# Mutating a minibinder against a Bacillota VRR-NUC domain-containing protein

The target was a VRR-NUC domain-containing protein from Bacillota.

Target sequence: MAARSKKPKAATPKESEIRAQVKEFLQWQGWFVFYHLQGLGSYPGLPDMQAVKDGRTIYIEIKRPGGRQSPKQKKFQQDLEVAGGIYILARNIDILKSLI

Starting binder sequence: QEYDEDEAYEEAREVAEEKANDKLDAYRNGKGRGYSKSIYFAYIESRAVQVGYDYLGDEYPDIDEDLLEEVIKRIIKRIDELLAQ

The predicted pose of the binder on its target:
């Protein structure tokens, strides 16, 4: 009866883990998903990935709980939304379950 | 030192819900043409939750991560209820 020595385990998942879960979930739901590369020459504030299904595109930024966007990411989101695009900031897959 | 969960929730919920209502009104007035309801509603929830996180980060610095997660979970539930009307 000594199973109470378990350490607190609410470790925050890494962004890379959340990113992979989101990509896998959307792919399982039939979306065409690919990562954006960051680097010299990439558009400033480009989100982590893009997903396309039935001619519709959404842009997805991944953050761990409590993570904040950079100024460039906020600017990108603003510009995208003004142009009529869809930007989703996901901290886990739950926000995306309605896209089934 | 230690923040009150109910107070943090009510404050962040107010701004998150305001954002959700603004976007829902825009949707009902023709914004988001060309996107399914499910896509646009996911967008609305995402924006409202984003506002909640930003508010708590600004007004509740050093908030305990477990408390932050609980407050956000309550906001998500409230936004889901709003969108189900």
């Amino acid at each position: 009866m000594a199973a109470r020595s378990k350490k607190p385990k609410a470790a925050t998942p890494k962004e890379s883990e959340i990113r992979a879960q989101v990509k896998e979930f959307l792919q399982w739901q039939g979306w065409f998903v690919f990562y954006h590369l960051q680097g010299l020459g990439s558009y400033p504030g480009l989100p982590d990935m893009q997903a396309v299904k039935d001619g519709r595109t959404i842009y997805i930024e991944i953050k761990r709980p409590g993570g904040r966007q950079s100024p460039k990411q906020k600017k990108f989101q603003q510009d995208l939304e003004v142009a009529g695009g869809i930007y989703i900031l996901a901290r886990n897959i739950d926000i995306l379950k309605s896209l089934i | 030192q230690e923040y009150d969960e109910d107070e943090a929730y009510e404050e962040a919920r107010e701004v998150a819900e305001e954002k959700a209502n603004d976007k829902l009104d825009a949707y009902r007035n023709g914004k988001g043409r060309g996107y399914s309801k499910s896509i646009y509603f996911a967008y609305i929830e995402s924006r409202a939750v984003q506002v909640g996180y930003d508010y708590l980060g600004d007004e509740y610095p050093d908030i305990d991560e477990d408390l932050l997660e609980e407050v956000i979970k309550r906001i998500i539930k409230r936004i889901d209820e709003l969108l189900a009307q």

All structures and outcomes described here were computed, and none was tested in the laboratory.

Round 1. R to Q at position 47 with D to M at position 54 was predicted to leave the binder far less able to bind. In the binder's second helix, R47 had formed a salt bridge with target E81, while D54 only grazed target R68. The variant could not be placed reliably. Losing the bridge was a plausible cause, though the mutations were not separated.

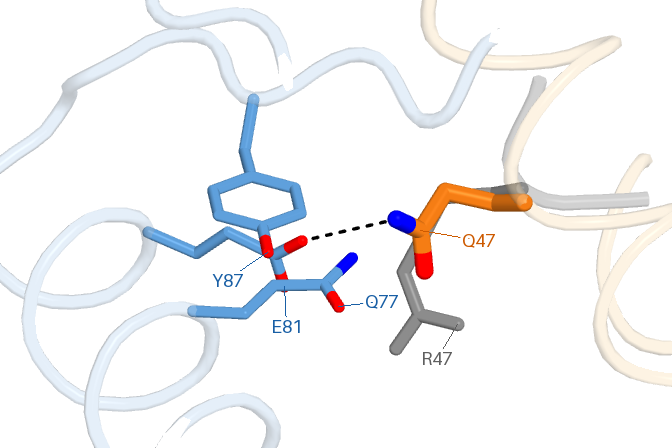
R to Q at position 47 near target Q77, E81 and Y87, with the old side chain gray, the new one orange and target residues blue. Dashes in these pictures mark polar contacts in a single prediction; the description keeps to bonds found in a majority of the models.

Round 2. The computed outcome of S to V at position 46 with Y to E at position 53 was a large loss of binding. Binder S46 had rested against target I88 and I95 and hydrogen-bonded to the L89 backbone, while Y53 lay against target G66 and R91. No dependable arrangement emerged, perhaps because branched valine crowded its site or glutamate could not replace the ring.

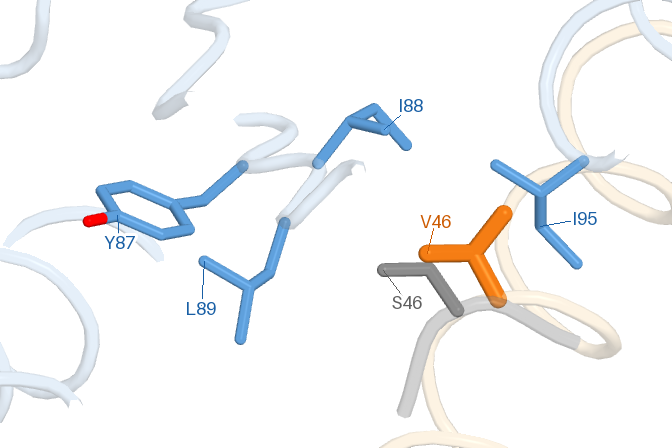
S to V at position 46 near target I88, L89 and I95.

Round 3. When Y to N at position 35, Y to K at position 43 and D to E at position 58 were modeled, the complex was greatly destabilized. Binder loop residue 35 traded packing on target R56 and I86 for a hydrogen bond to R56. K43 still touched target I86 but lost its contacts with E81, and E58 lost the salt bridge to target R68. Removing both rings probably left I86 poorly covered.

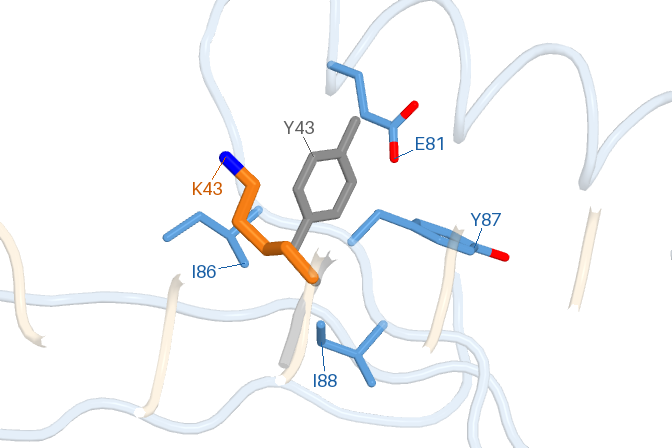
Y to K at position 43 near target E81, I86 and I88.

Round 4. Consider S to Y at position 46, which badly hurt predicted binding. No trustworthy binding geometry was found. Serine had fitted closely against target I88, L89 and I95, so the large ring probably had no room.

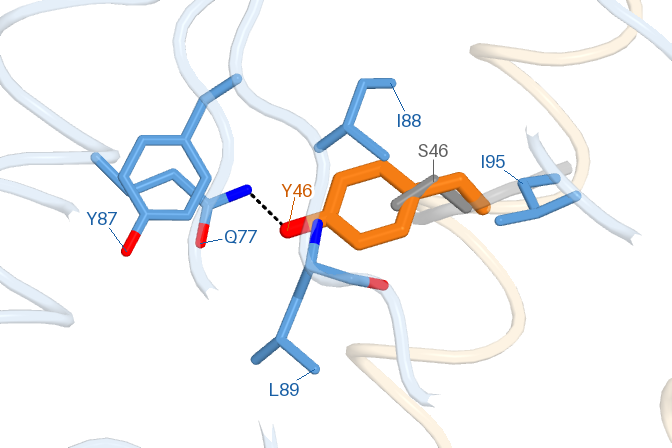
S to Y at position 46 near target I88, L89 and I95.

Round 5. G to L at position 57 was expected to leave the binder better able to bind. Glycine, late in the second helix, had hardly reached target R68. Leucine packed against it and gained a backbone hydrogen bond, while binder V49 met target I95. Added nonpolar contact, and leucine's greater preference for helices, may explain the gain. This variant became the parent sequence.

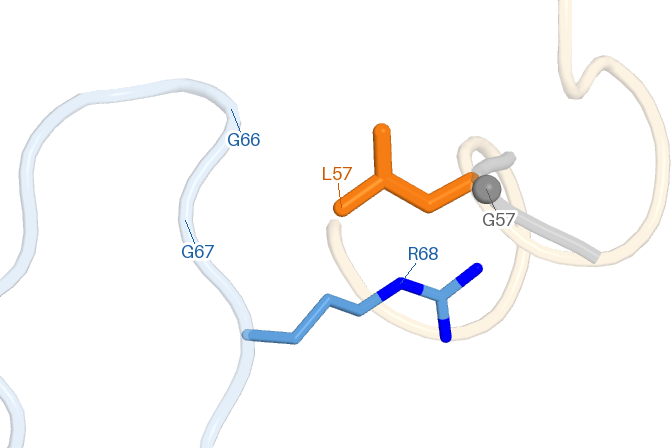
G to L at position 57 near target G66, G67 and R68.

Round 6. The outcome of Y to W at position 53 with L to Q at position 68 was a predicted loss of binding. Like the parent's tyrosine, W53 lay against target P65 and R91. Position 68, in the binder's third helix, remained marginal, but binder E69 left target P65. These small differences did not clearly explain the loss.

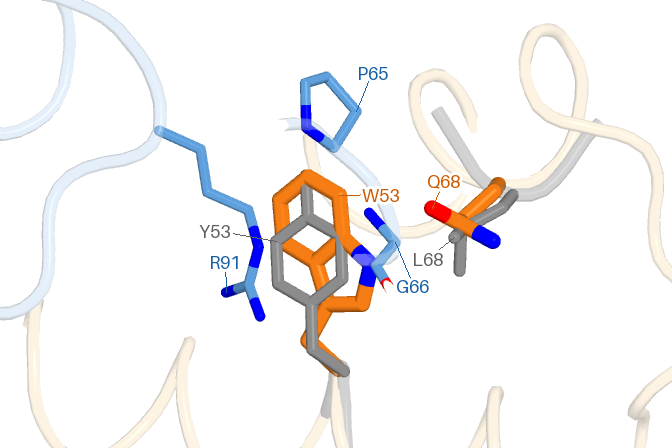
Y to W at position 53 and L to Q at position 68 near target P65, G66 and R91.

Round 7. When Y to F at position 35 was modeled, the complex was destabilized. Phenylalanine kept the packing against target R56 and I86, so the contacts offered no explanation. The missing hydroxyl may have mattered, since Y35 hydrogen-bonded to the target's T57 backbone in some other variants.

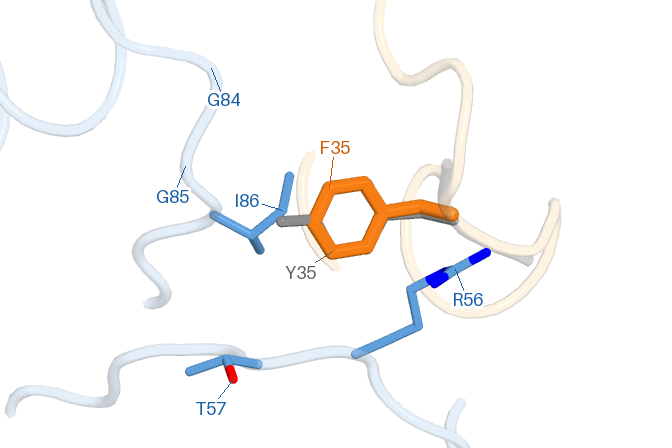
Y to F at position 35 near target R56, T57 and I86.

Round 8. Take Y to A at position 35, A to S at position 42 and D to S at position 58, which sharply weakened predicted binding. Binder A35 lost target I86 and scarcely reached R56. S42 stayed against target L99 but lost the backbone hydrogen bond to S98, and S58 gave up the salt bridge to target R68. Any of these losses could have contributed.

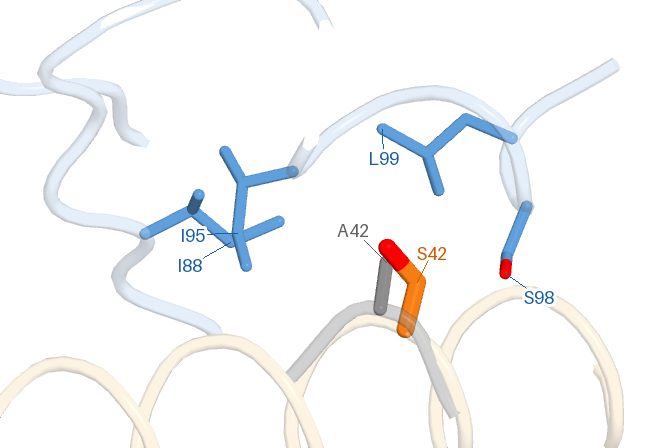
A to S at position 42 near target I95, S98 and L99.

Round 9. S to G at position 38, Q to F at position 50 and D to E at position 80 were predicted to leave the binder much less able to bind. Binder G38 lost the backbone hydrogen bond to target S98. F50 still touched target L89 but could not replace glutamine's hydrogen bonds to Q69 and Q77. E80 dropped the salt bridge to target K97. The combined polar losses probably mattered.

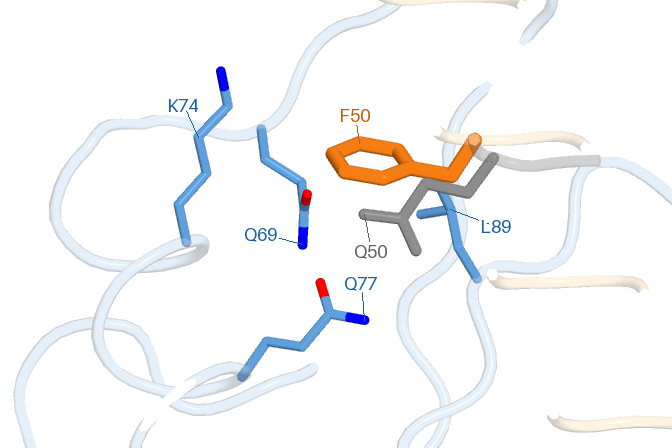
Q to F at position 50 near target Q69, Q77 and L89.

Round 10. The modeled outcome of R to M at position 47 was a large loss of binding. The salt bridge to target E81 disappeared, and methionine found no lasting partner. This single mutation suggested that a long side chain was insufficient here without positive charge.

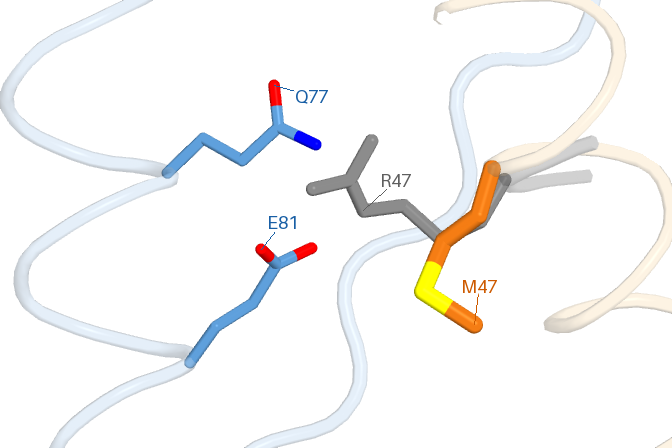
R to M at position 47 near target Q77 and E81.

Round 11. When Y to E at position 53, D to L at position 58 and L to I at position 68 were modeled, the complex was strongly destabilized. Binder E53 gained a salt bridge to target R91 and a hydrogen bond to the G66 backbone, and I68 took over packing on target P65. However, binder L58 lost its salt bridge, and L57 its backbone hydrogen bond, to target R68. The new contacts apparently did not compensate.

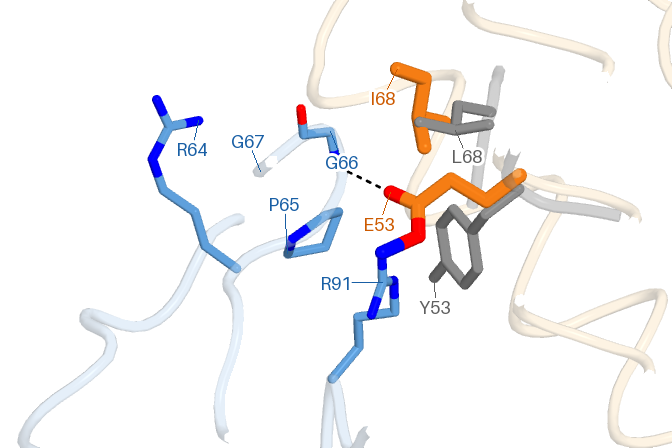
Y to E at position 53 and L to I at position 68 near target P65, G66 and R91.

Round 12. Consider D to E at position 58, D to V at position 66 and L to M at position 68, which hurt predicted binding. Binder M68 gained packing on target P65, and position 66 had no persistent partner before or after. E58 again missed target R68 despite keeping its charge, suggesting that aspartate's shorter reach suited this bridge.

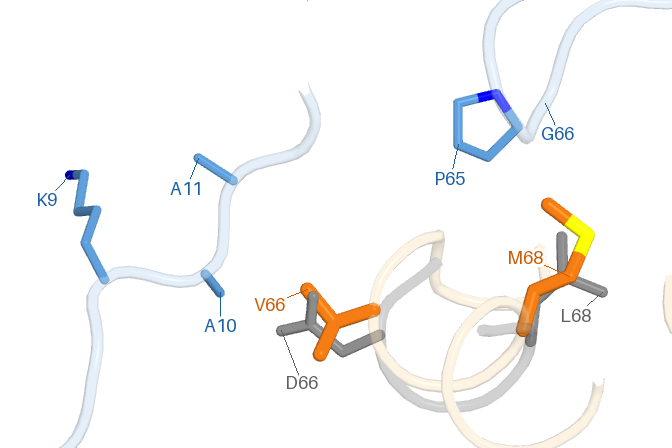
L to M at position 68 and D to V at position 66 near target K9, P65 and G66.

Round 13. R to M at position 47 with Y to M at position 53 was expected to leave the binder less able to bind. M47 lost the bridge to target E81, and M53 moved from target P65 and R91 to G66. The binder shifted, pairing its D54 with target K74, which may explain why the loss was milder than with M47 alone.

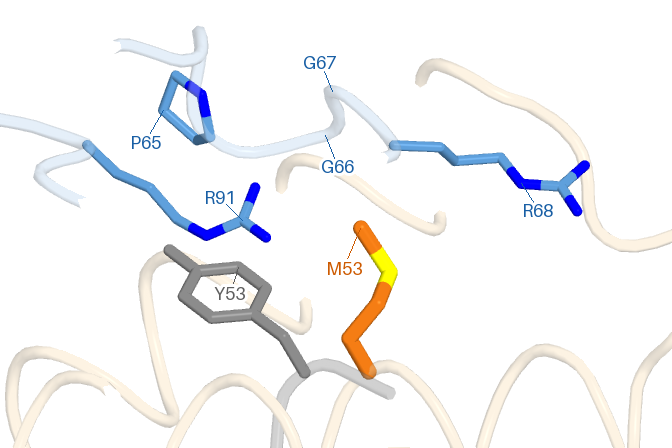
Y to M at position 53 near target P65, G66 and R91.

Round 14. The outcome of Q to N at position 50 with L to F at position 57 was a predicted gain in binding. Binder N50 kept the hydrogen bond to target Q69 and exchanged Q77 for R91, losing contact with L89. F57 lost leucine's backbone hydrogen bond but covered target G66 as well as R68, plausibly because a flat ring suited the exposed glycine backbone. Neither mutation was tested alone, and both entered the parent sequence.

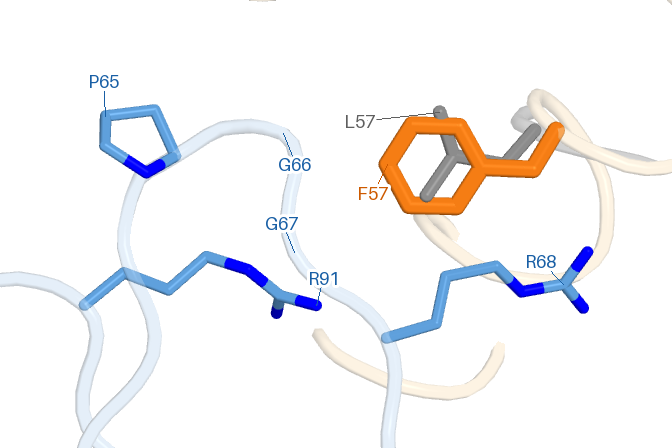
L to F at position 57 near target G66, G67 and R68.

Round 15. When G to D at position 34, F to K at position 57 and E to F at position 69 were modeled, the complex was severely destabilized. Binder D34 kept the backbone hydrogen bond to target R56, and F69 gained contact with target P65. K57 lost target G66 and placed positive charge beside R68, probably unfavorably. Both backbone hydrogen bonds to target S98 also vanished.

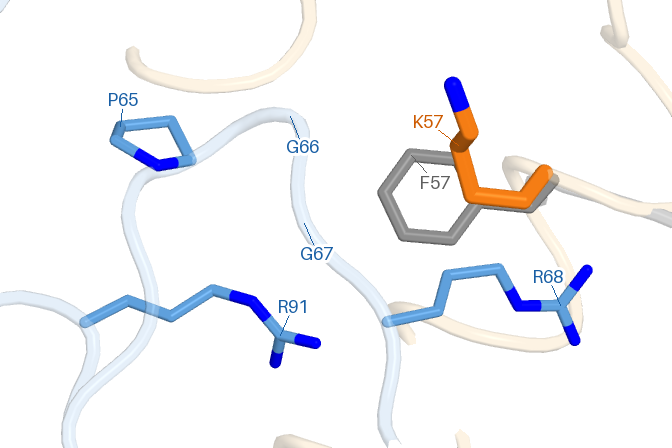
F to K at position 57 near target G66, G67 and R68.

Round 16. Take R to K at position 47 with I to K at position 76, which weakened predicted binding. Binder K47 preserved the bridge to target E81 but lost arginine's packing on Q77. In the third helix, K76 pressed against target D94 and I95, where isoleucine had only skirted D94 and K97. Either mutation could have been responsible.

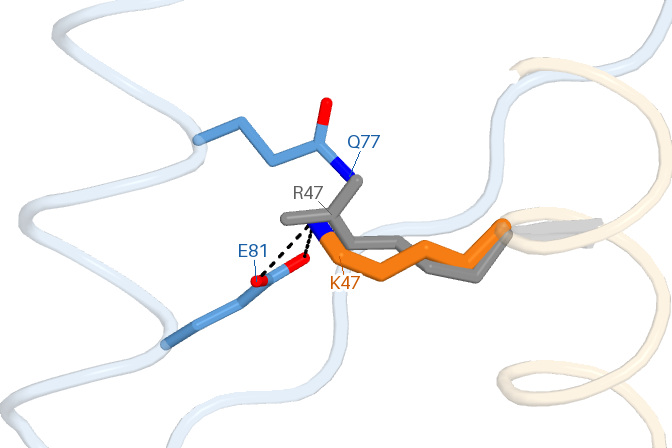
R to K at position 47 near target Q77 and E81.

Round 17. I to K at position 76 alone was predicted to leave the binder less able to bind. Lysine merely brushed target N92 and D94, while binder S38 and A42 lost their backbone hydrogen bonds to target S98. The effect seemed indirect, and it meant that the previous loss could not be assigned to K47.

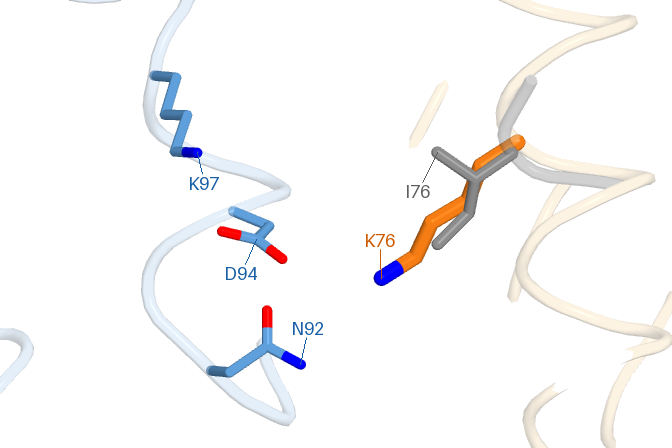
I to K at position 76 near target N92, D94 and K97.

Round 18. The computed outcome of Y to W at position 40, E to A at position 45 and S to A at position 46 was a gain in binding. Binder W40 had less contact with target I86 than tyrosine had. A45 stayed against target I95, shedding both a salt bridge to K97 and a like-charge approach to D94. A46 kept target I88 without the hydrogen bond to L89. Small, helix-favoring alanines may have suited this nonpolar patch, though none of the mutations was isolated. All three entered the parent sequence.

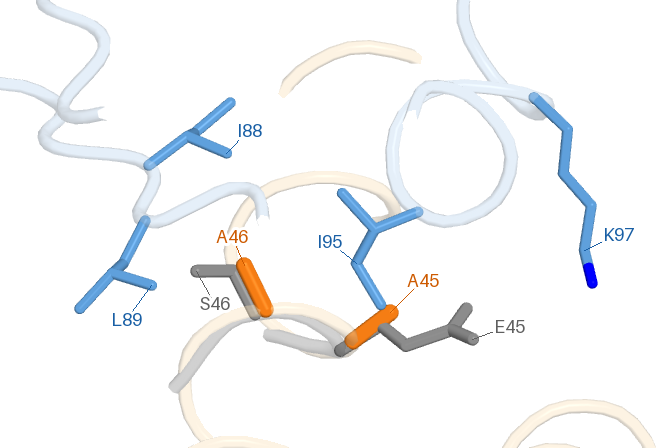
S to A at position 46 and E to A at position 45 near target I88, L89, I95 and K97.

Round 19. When D to N at position 54 and F to N at position 57 were modeled, the complex was destabilized. Binder N54 replaced salt bridges to target R68 and K74 with a hydrogen bond and packing on R68. N57 bonded to the target's P65 backbone but no longer covered G66 and R68. The new hydrogen bonds apparently did not repay the lost charge and ring.

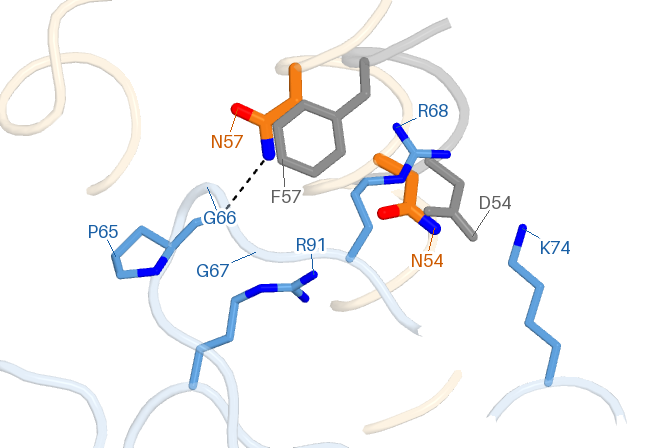
F to N at position 57 and D to N at position 54 near target P65, G66, R68 and K74.

The best design came from round 18 and was predicted to bind far better than the start, with a confidently modeled interface. It carried W40, A45, A46, N50 and F57.

Final binder sequence: QEYDEDEAYEEAREVAEEKANDKLDAYRNGKGRGYSKSIWFAYIAARAVNVGYDYLFDEYPDIDEDLLEEVIKRIIKRIDELLAQ

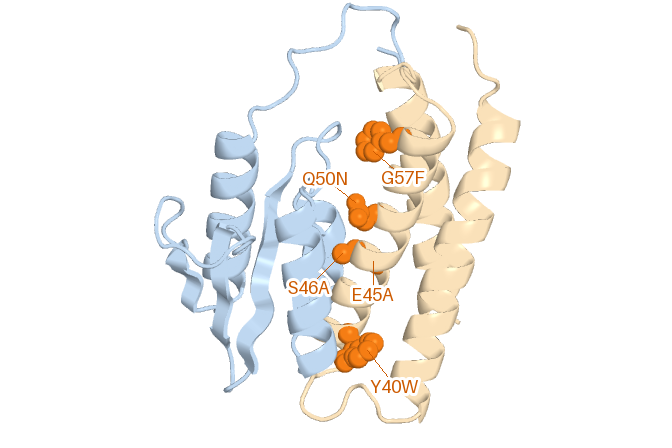
The final complex, with the target pale blue, the binder pale orange and side chains that differ from the start shown as orange spheres.

The predictions favored a binder whose second helix covered the target's nonpolar patch of I86, I88, I95 and L99. Binder I39, Y43 and V49, with Y35 from the preceding loop, supplied the larger side chains, while small residues at 42, 45 and 46 sat close against the surface. Leucine or phenylalanine at 57 suited target R68, and tyrosine at 53 lay against target R91.

Around this packing, the predictions favored arginine at binder position 47 for target E81, an amide at 50 for target Q69, and aspartates at 54 and 58 for target R68, with D54 also reaching K74. They disfavored bulk at 46, an uncharged residue at 47, removal of the Y35 hydroxyl and lysine at 76. Polar residues at 57 and replacements of Y53 or D58 also fared poorly, although that evidence came only from combined mutations.